A surface on which acidic, basic and neutral polar side chains lie side by side poses a hard chemical problem: a binder must displace water from these groups while offering each a suitable partner. The site considered here, on an alpha-macroglobulin receptor-binding domain-containing protein from hard ticks (Ixodidae), was such a surface, spread over helix, strands and loops. Every structure and every effect on binding described below was a computational prediction rather than a measurement.

The target sequence was: METHLTFQDTVLGLQALAAFATFVSKDPVDITVKVDGNGISESYNLKEDTKLVVQEKKVVRLPNKLTSEATGPGCALVSTTLKYNVHAASKSEGFELTATPSQEATDCSDLKLNISIRYDGKKPSNMAVLELKLLSGYVPDENHIYSLYRGKDVKLKRHEVEKNQVNFYFEEITSENKRFDVRLHREFAIEDAKPATVKVYDYYEQENSNSVPYSLVVPC

The starting binder, a nanobody of 119 residues, was: QVQLQESGGGLVQSGGSLRLSCAASRNIRLFKAVGWYRQAPGNQRELVASISYDGDTDYVDSVKGRFTISRDIAENTVYLQMNSLNPEDTAVYYCKGERYYSGKEYDYWGKGTQVTVSS

Backbone model:
């Protein structure tokens, strides 16, 4: 994800790091740019000796909320560039989620998706929702879903089947891993089934979420 | 559309055996239950045997001990082995699949296969 982080969203590390040179020709510069964030606390001085040097810093610890402040005389151009694979460390605190597909080597008719959810926080989550987007041409095995209500470890509260997804509701998710399988069966052969997403979130605090992709294991 | 195709019917002498097959066009694991029903002329269609998603079987009393329902998940086929047939077993036998799909229940029927038991 490449997003300009502001005080509205989050100050990105690039406000903490980079000065771009549209103002390099500015007269005397004695600016201190202080950058604070997760895993970064730095101060950069732009002075007479360095005013013509473009200073860049990669922010390797992501996701990150960065705050930058510039003090002193002169002007500095700060440019932020976000270049993420959004697959990873945009993770919210709290939910750990995995979705691991498995299939027999040549069998495109059945997919087993092993789901593992844990919530690491001071308390268990509120009611949690797992939204499982379906692969094109696949439908959930609702008979198997109904068996999840009888499992002591899963404690499924409710599920909903919609055209393109299945929603699973849990009273809470704790720090103990909740593991179960969702089985998908092919109804129709669809060209090039694209990856789909599994997302978990707290029903009452929906920014508290995590998501992962899944796809077919064998070429179909 | 899910399609069910029965086969294996025919004419058999009293005391004989037949094996009916019900081939499904879709993954049989999607059915909540698959059952065999029969209908003699002038009668209502009646359940003969069923097999659930979990493999539990059920039979009407008149066929217990003589008929066996089974399935082959890899072949998407449900079978009815009929032994010790008598003329009262003469009927058209239908395969029925019951399925949840998008939260709704659907019933699917085959076209039927004739079983005739001669004395």

Numbering ran sequentially along each chain, with no antibody scheme. Each mutant was made from, and compared with, the best design so far, called the incumbent.

The replacement p.Arg99Glu reversed the charge of a residue in the binder's third binding loop, CDR3, that formed a salt bridge with target Glu187. What it produced was weaker predicted binding. The mutant could not be placed reliably on the target, but exchanging an attractive pair for two carboxylates was a likely cause.

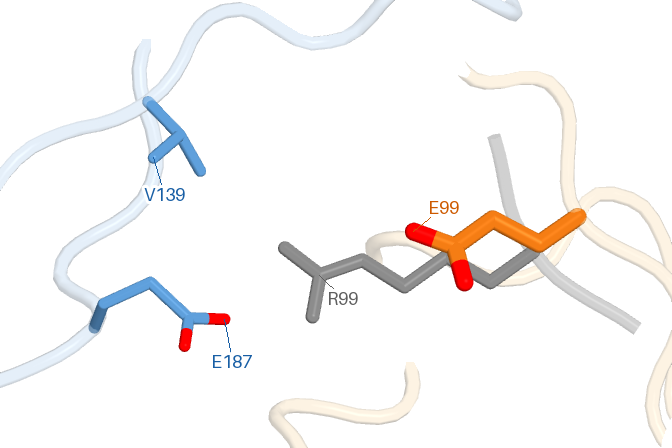
The site of p.Arg99Glu, with the old side chain gray, the new one orange, and target Val139 and Glu187 blue. Here and below, any dashes link polar atoms that lie close in one sampled model; a bond that most other predictions lack is treated as absent in the text.

In CDR1, p.Arg26Lys altered a residue that only grazed target Glu187 and Phe188. Relative to the incumbent, it seemed to leave modelled complex formation about the same, and it was not kept. Lysine still brushed Glu187, suggesting that either cation served at so marginal a contact.

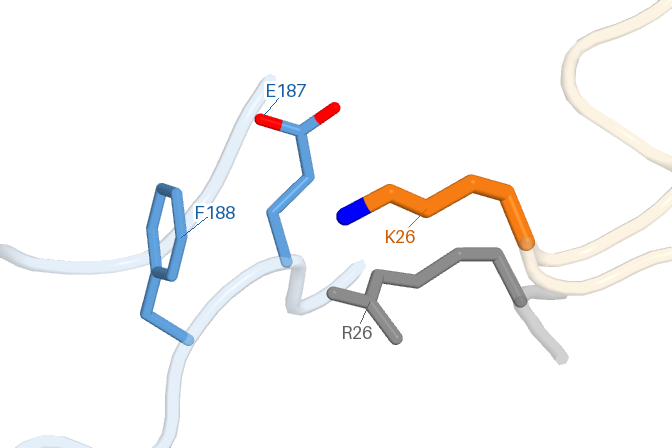
The replacement p.Arg26Lys beside target Glu187 and Phe188.

The neighbouring binder residue, Asn27, hydrogen-bonded to target Asp110. When it came to p.Asn27Tyr, predicted binding got worse. No dependable arrangement of the complex emerged, so crowding by the much larger ring remained a conjecture.

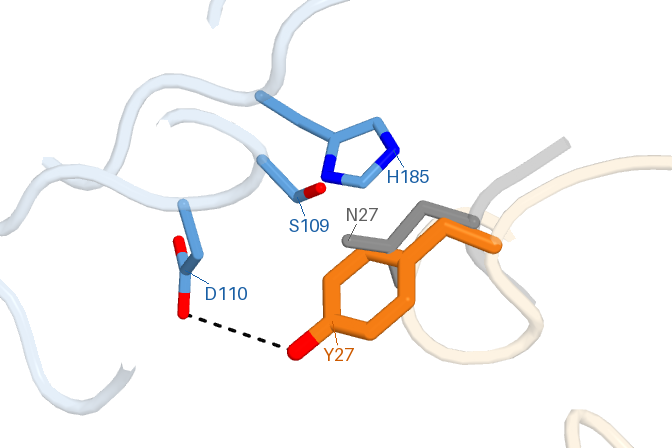
The replacement p.Asn27Tyr with target Ser109, Asp110 and His185.

Further along CDR1, p.Lys32Tyr removed a lysine that lightly touched target Asn143. Computed target engagement was reduced, and the mutant's position was uncertain. So faint a contact did not explain the loss, although the charge or the loop's shape may have mattered.

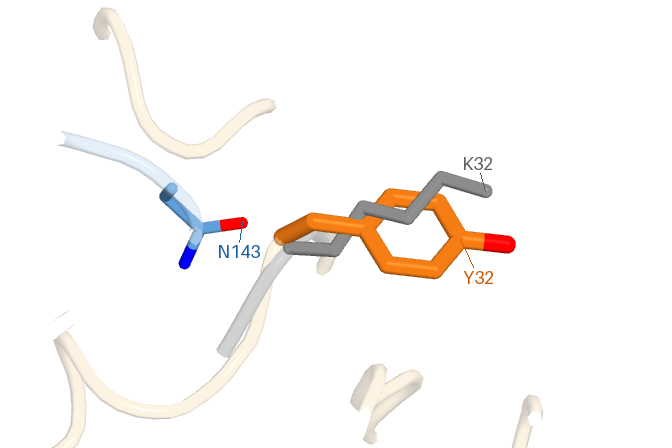
The p.Lys32Tyr mutant laid onto the earlier design's pose, near target Asn143.

The change p.Phe31Ile affected a CDR1 residue whose backbone hydrogen-bonded to target Asn143. The predicted hold on the target was looser, with no trustworthy bound geometry. Since isoleucine has the same backbone groups, the phenyl ring perhaps helped to shape the loop.

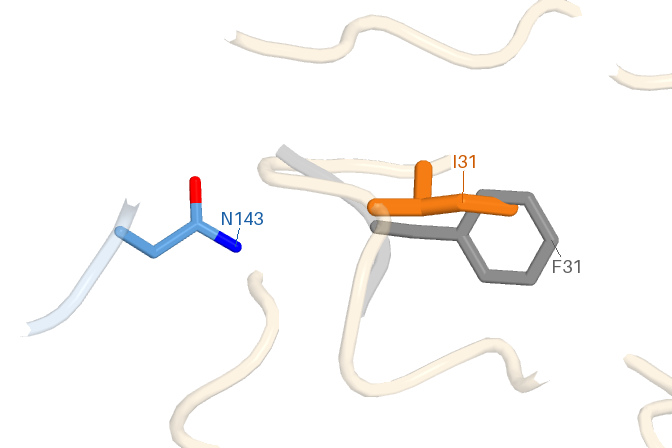
The replacement p.Phe31Ile near target Asn143.

In CDR2, p.Tyr53Thr shortened a residue that hydrogen-bonded to target Asp141 and lay against both Asp141 and Asn143. The result was weaker computed binding. The new contacts could not be established; threonine kept a hydroxyl but presumably lacked the ring's reach and broad face.

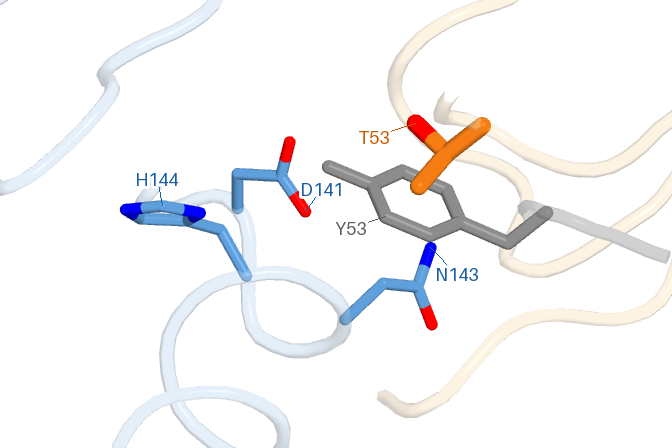
The replacement p.Tyr53Thr with target Asp141, Asn143 and His144.

In CDR3, p.Tyr100Asp removed a ring resting on Glu142 and Tyr146 in the target's helical segment. Complex formation appeared essentially unaffected in the prediction, and the incumbent stayed. Aspartate merely skimmed Glu142, which implied that the tyrosine's packing contributed little on balance.

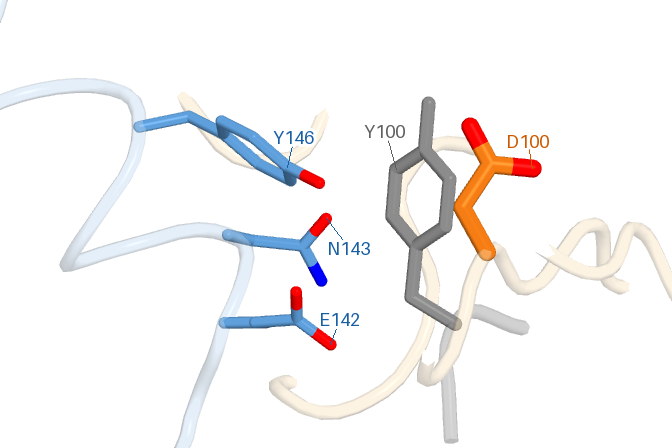
The replacement p.Tyr100Asp with target Glu142, Asn143 and Tyr146.

With p.Tyr53Asn, an amide took the place of the CDR2 ring that met target Asp141 and Asn143. Modelled binding got worse, and no convincing complex was obtained. As with threonine, hydrogen-bonding ability on a short side chain apparently could not substitute for tyrosine.

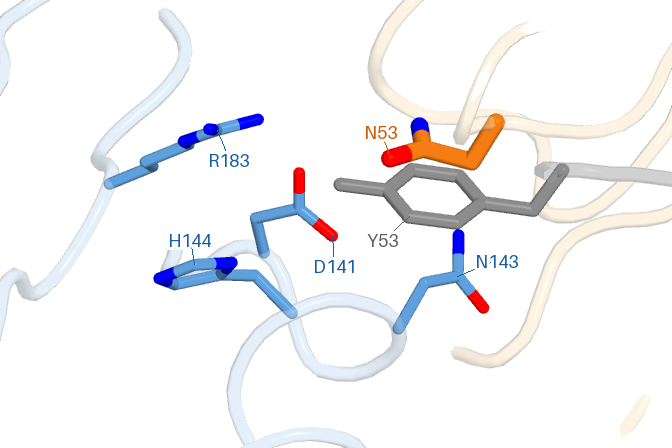
The replacement p.Tyr53Asn with target Asp141, Asn143, His144 and Arg183.

The change p.Ser102Phe enlarged a CDR3 residue whose backbone hydrogen-bonded to target Glu142. The predicted hold was tighter, and this mutant became the incumbent. Phenylalanine kept that bond and settled against target Val139, Val161, Glu162 and Lys163. Elsewhere, binder Tyr53 gained packing with target His144 and binder Asp54 a salt bridge with target Arg150, while binder Leu30 lost contact with Val139. Valines and the carbon stems of charged side chains can accommodate a ring, but the benefit could also have come from the wider rearrangement.

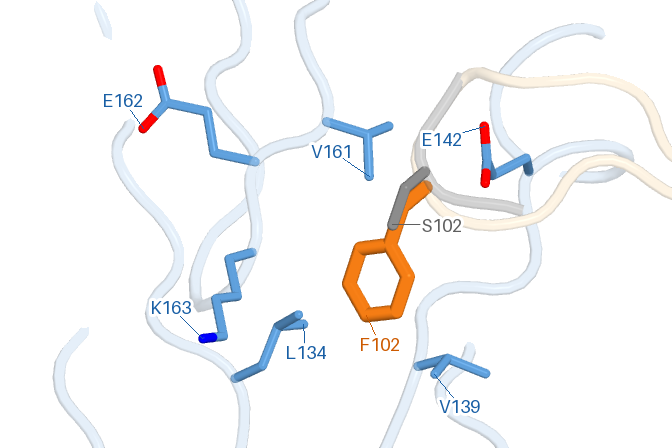
The replacement p.Ser102Phe among target Val139, Glu142, Val161, Glu162 and Lys163.

On this background, p.Phe31Gly stripped the side chain from the CDR1 residue whose backbone bonded to target Asn143. Predicted engagement was greatly reduced, and the complex was poorly defined. Together with the isoleucine result, this suggested that the ring supported the loop, with glycine adding flexibility to the loss of bulk.

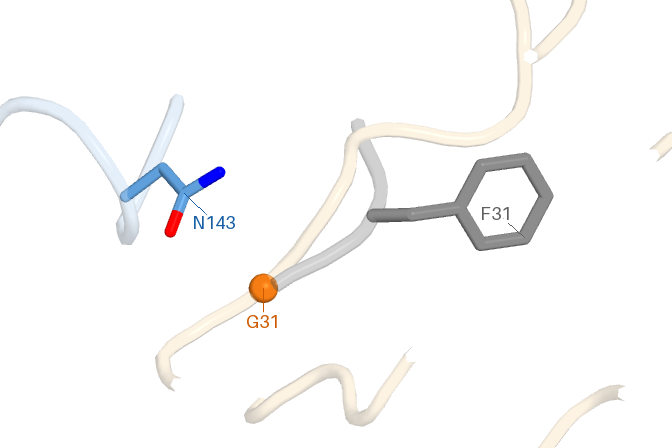
The replacement p.Phe31Gly near target Asn143.

The replacement p.Arg29Lys exchanged cations in CDR1. In the incumbent, the arginine made a salt bridge with target Asp110 and a backbone hydrogen bond to Asn143, and lay close to the target's like-charged Arg183. What the exchange produced was tighter predicted binding, and it was carried forward. Lysine kept the salt bridge and leaned on target His185, without the backbone bond. Binder Leu30 and Tyr100 gained packing against target Asp141 and Asn143, respectively, while binder Phe31 lost its bond to Asn143 and Tyr53 its contact with His144. Less repulsion from Arg183 was a plausible reason, though several contacts moved together.

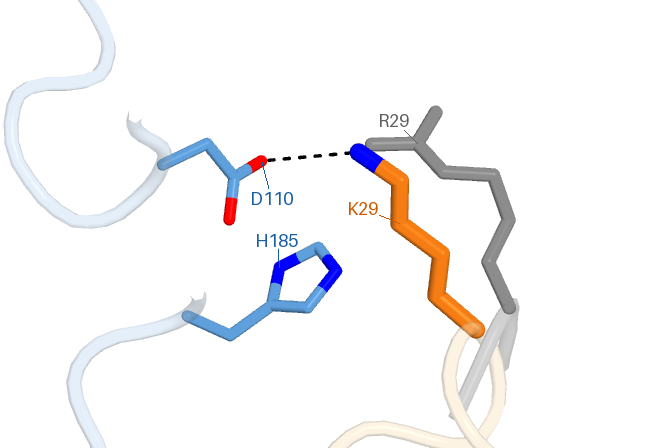
The replacement p.Arg29Lys with target Asp110 and His185.

In CDR3, p.Glu105Leu removed a carboxylate that had no persistent partner on the target. Relative to the incumbent, it seemed to favor modelled complex formation, and it was adopted. Leucine found no lasting partner either, so contacts did not explain the gain. Less negative charge on a loop facing target glutamates, or a change in loop conformation, might have contributed.

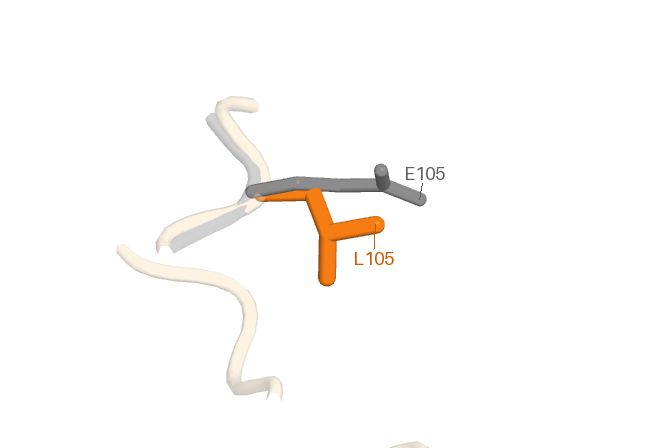
The replacement p.Glu105Leu, with no target residue near enough to be drawn.

Binder Arg99 still paired with target Glu187 when p.Arg99Glu was tried on this incumbent. Predicted binding got worse. Glutamate made no stable target contact; binder Tyr101 gained a hydrogen bond to Glu187, and binder Tyr100 lost its packing with Asn143. The new bond apparently did not repay the lost ion pair.

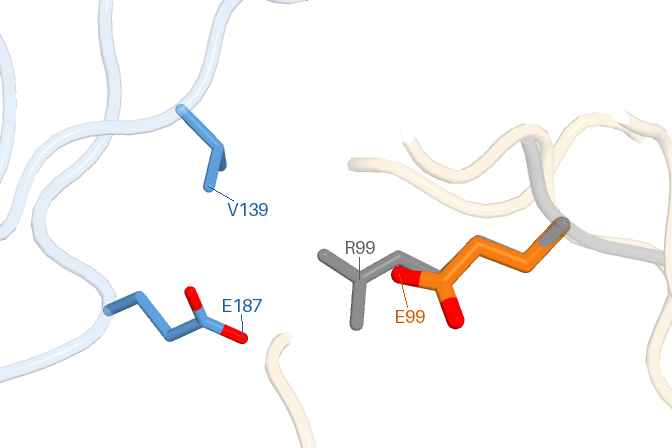
The replacement p.Arg99Glu in the later background, with target Val139 and Glu187.

The replacement p.Asn27Ser shortened a CDR1 residue that by then both hydrogen-bonded to and rested against target His185. Computed engagement was comparable to that of the incumbent, which was retained. Serine kept the packing without the bond, and binder Lys29 added packing against target Asp110. Given the earlier tyrosine result, modest size perhaps mattered more here than one particular hydrogen bond.

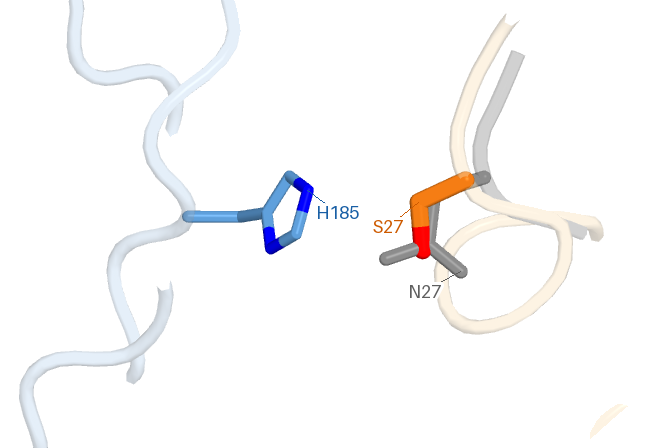
The replacement p.Asn27Ser beside target His185.

The change p.Phe102Ser restored the original CDR3 residue, removing the ring that lay against target Val161, Glu162 and Lys163. The predicted hold was neither clearly tighter nor looser, so phenylalanine stayed. Serine preserved only the backbone bond to Glu142. The ring's packing thus seemed dispensable once Lys29 and Leu105 were present, a reminder that a replacement's value can depend on its background.

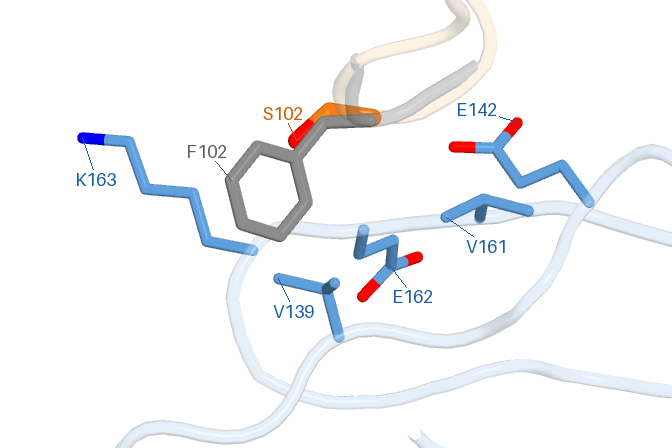
The replacement p.Phe102Ser among target Val139, Glu142, Val161, Glu162 and Lys163.

The best design overall carried p.Arg29Lys/p.Ser102Phe/p.Glu105Leu. It was predicted to bind far better than the starting nanobody, and its interface was modelled with confidence.

Its sequence was: QVQLQESGGGLVQSGGSLRLSCAASRNIKLFKAVGWYRQAPGNQRELVASISYDGDTDYVDSVKGRFTISRDIAENTVYLQMNSLNPEDTAVYYCKGERYYFGKLYDYWGKGTQVTVSS

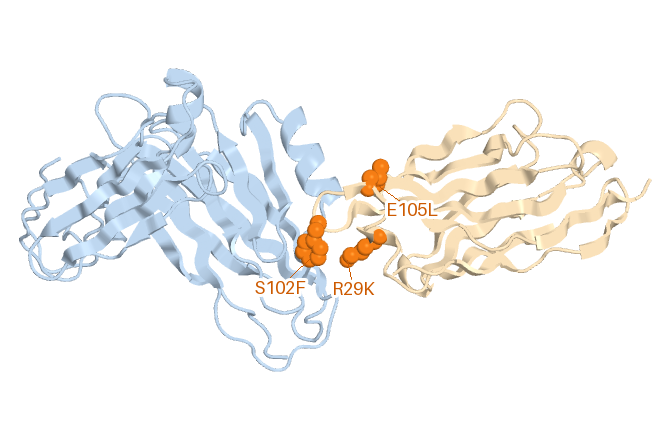
The whole final complex, with the target pale blue, the binder pale orange, and side chains that differ from the start as orange spheres.

What the predictions favored against this target was a set of matched charges: binder Lys29 against target Asp110, binder Arg26 and Arg99 against target Glu187, and binder Asp54 against target Arg150. The target's stretch from Asp141 to Asn143 was met by the binder's Tyr53, where a long aromatic side chain with a hydroxyl was preferred, and by backbone bonds from binder Leu30, Phe102 and Gly103. Leu30, Asp54 and Gly103 were never varied, so their roles rested on contacts alone.

Elsewhere in the binder, the predictions favored phenylalanine at 31, a small polar residue at 27 beside target His185, and leucine over glutamate at 105. Phenylalanine at 102 helped in one background only, while position 26 tolerated lysine and position 100 aspartate. The changes to avoid were an acid at 99, a short polar side chain at 53, tyrosine at 27 or 32, and loss of the ring at 31, above all to glycine.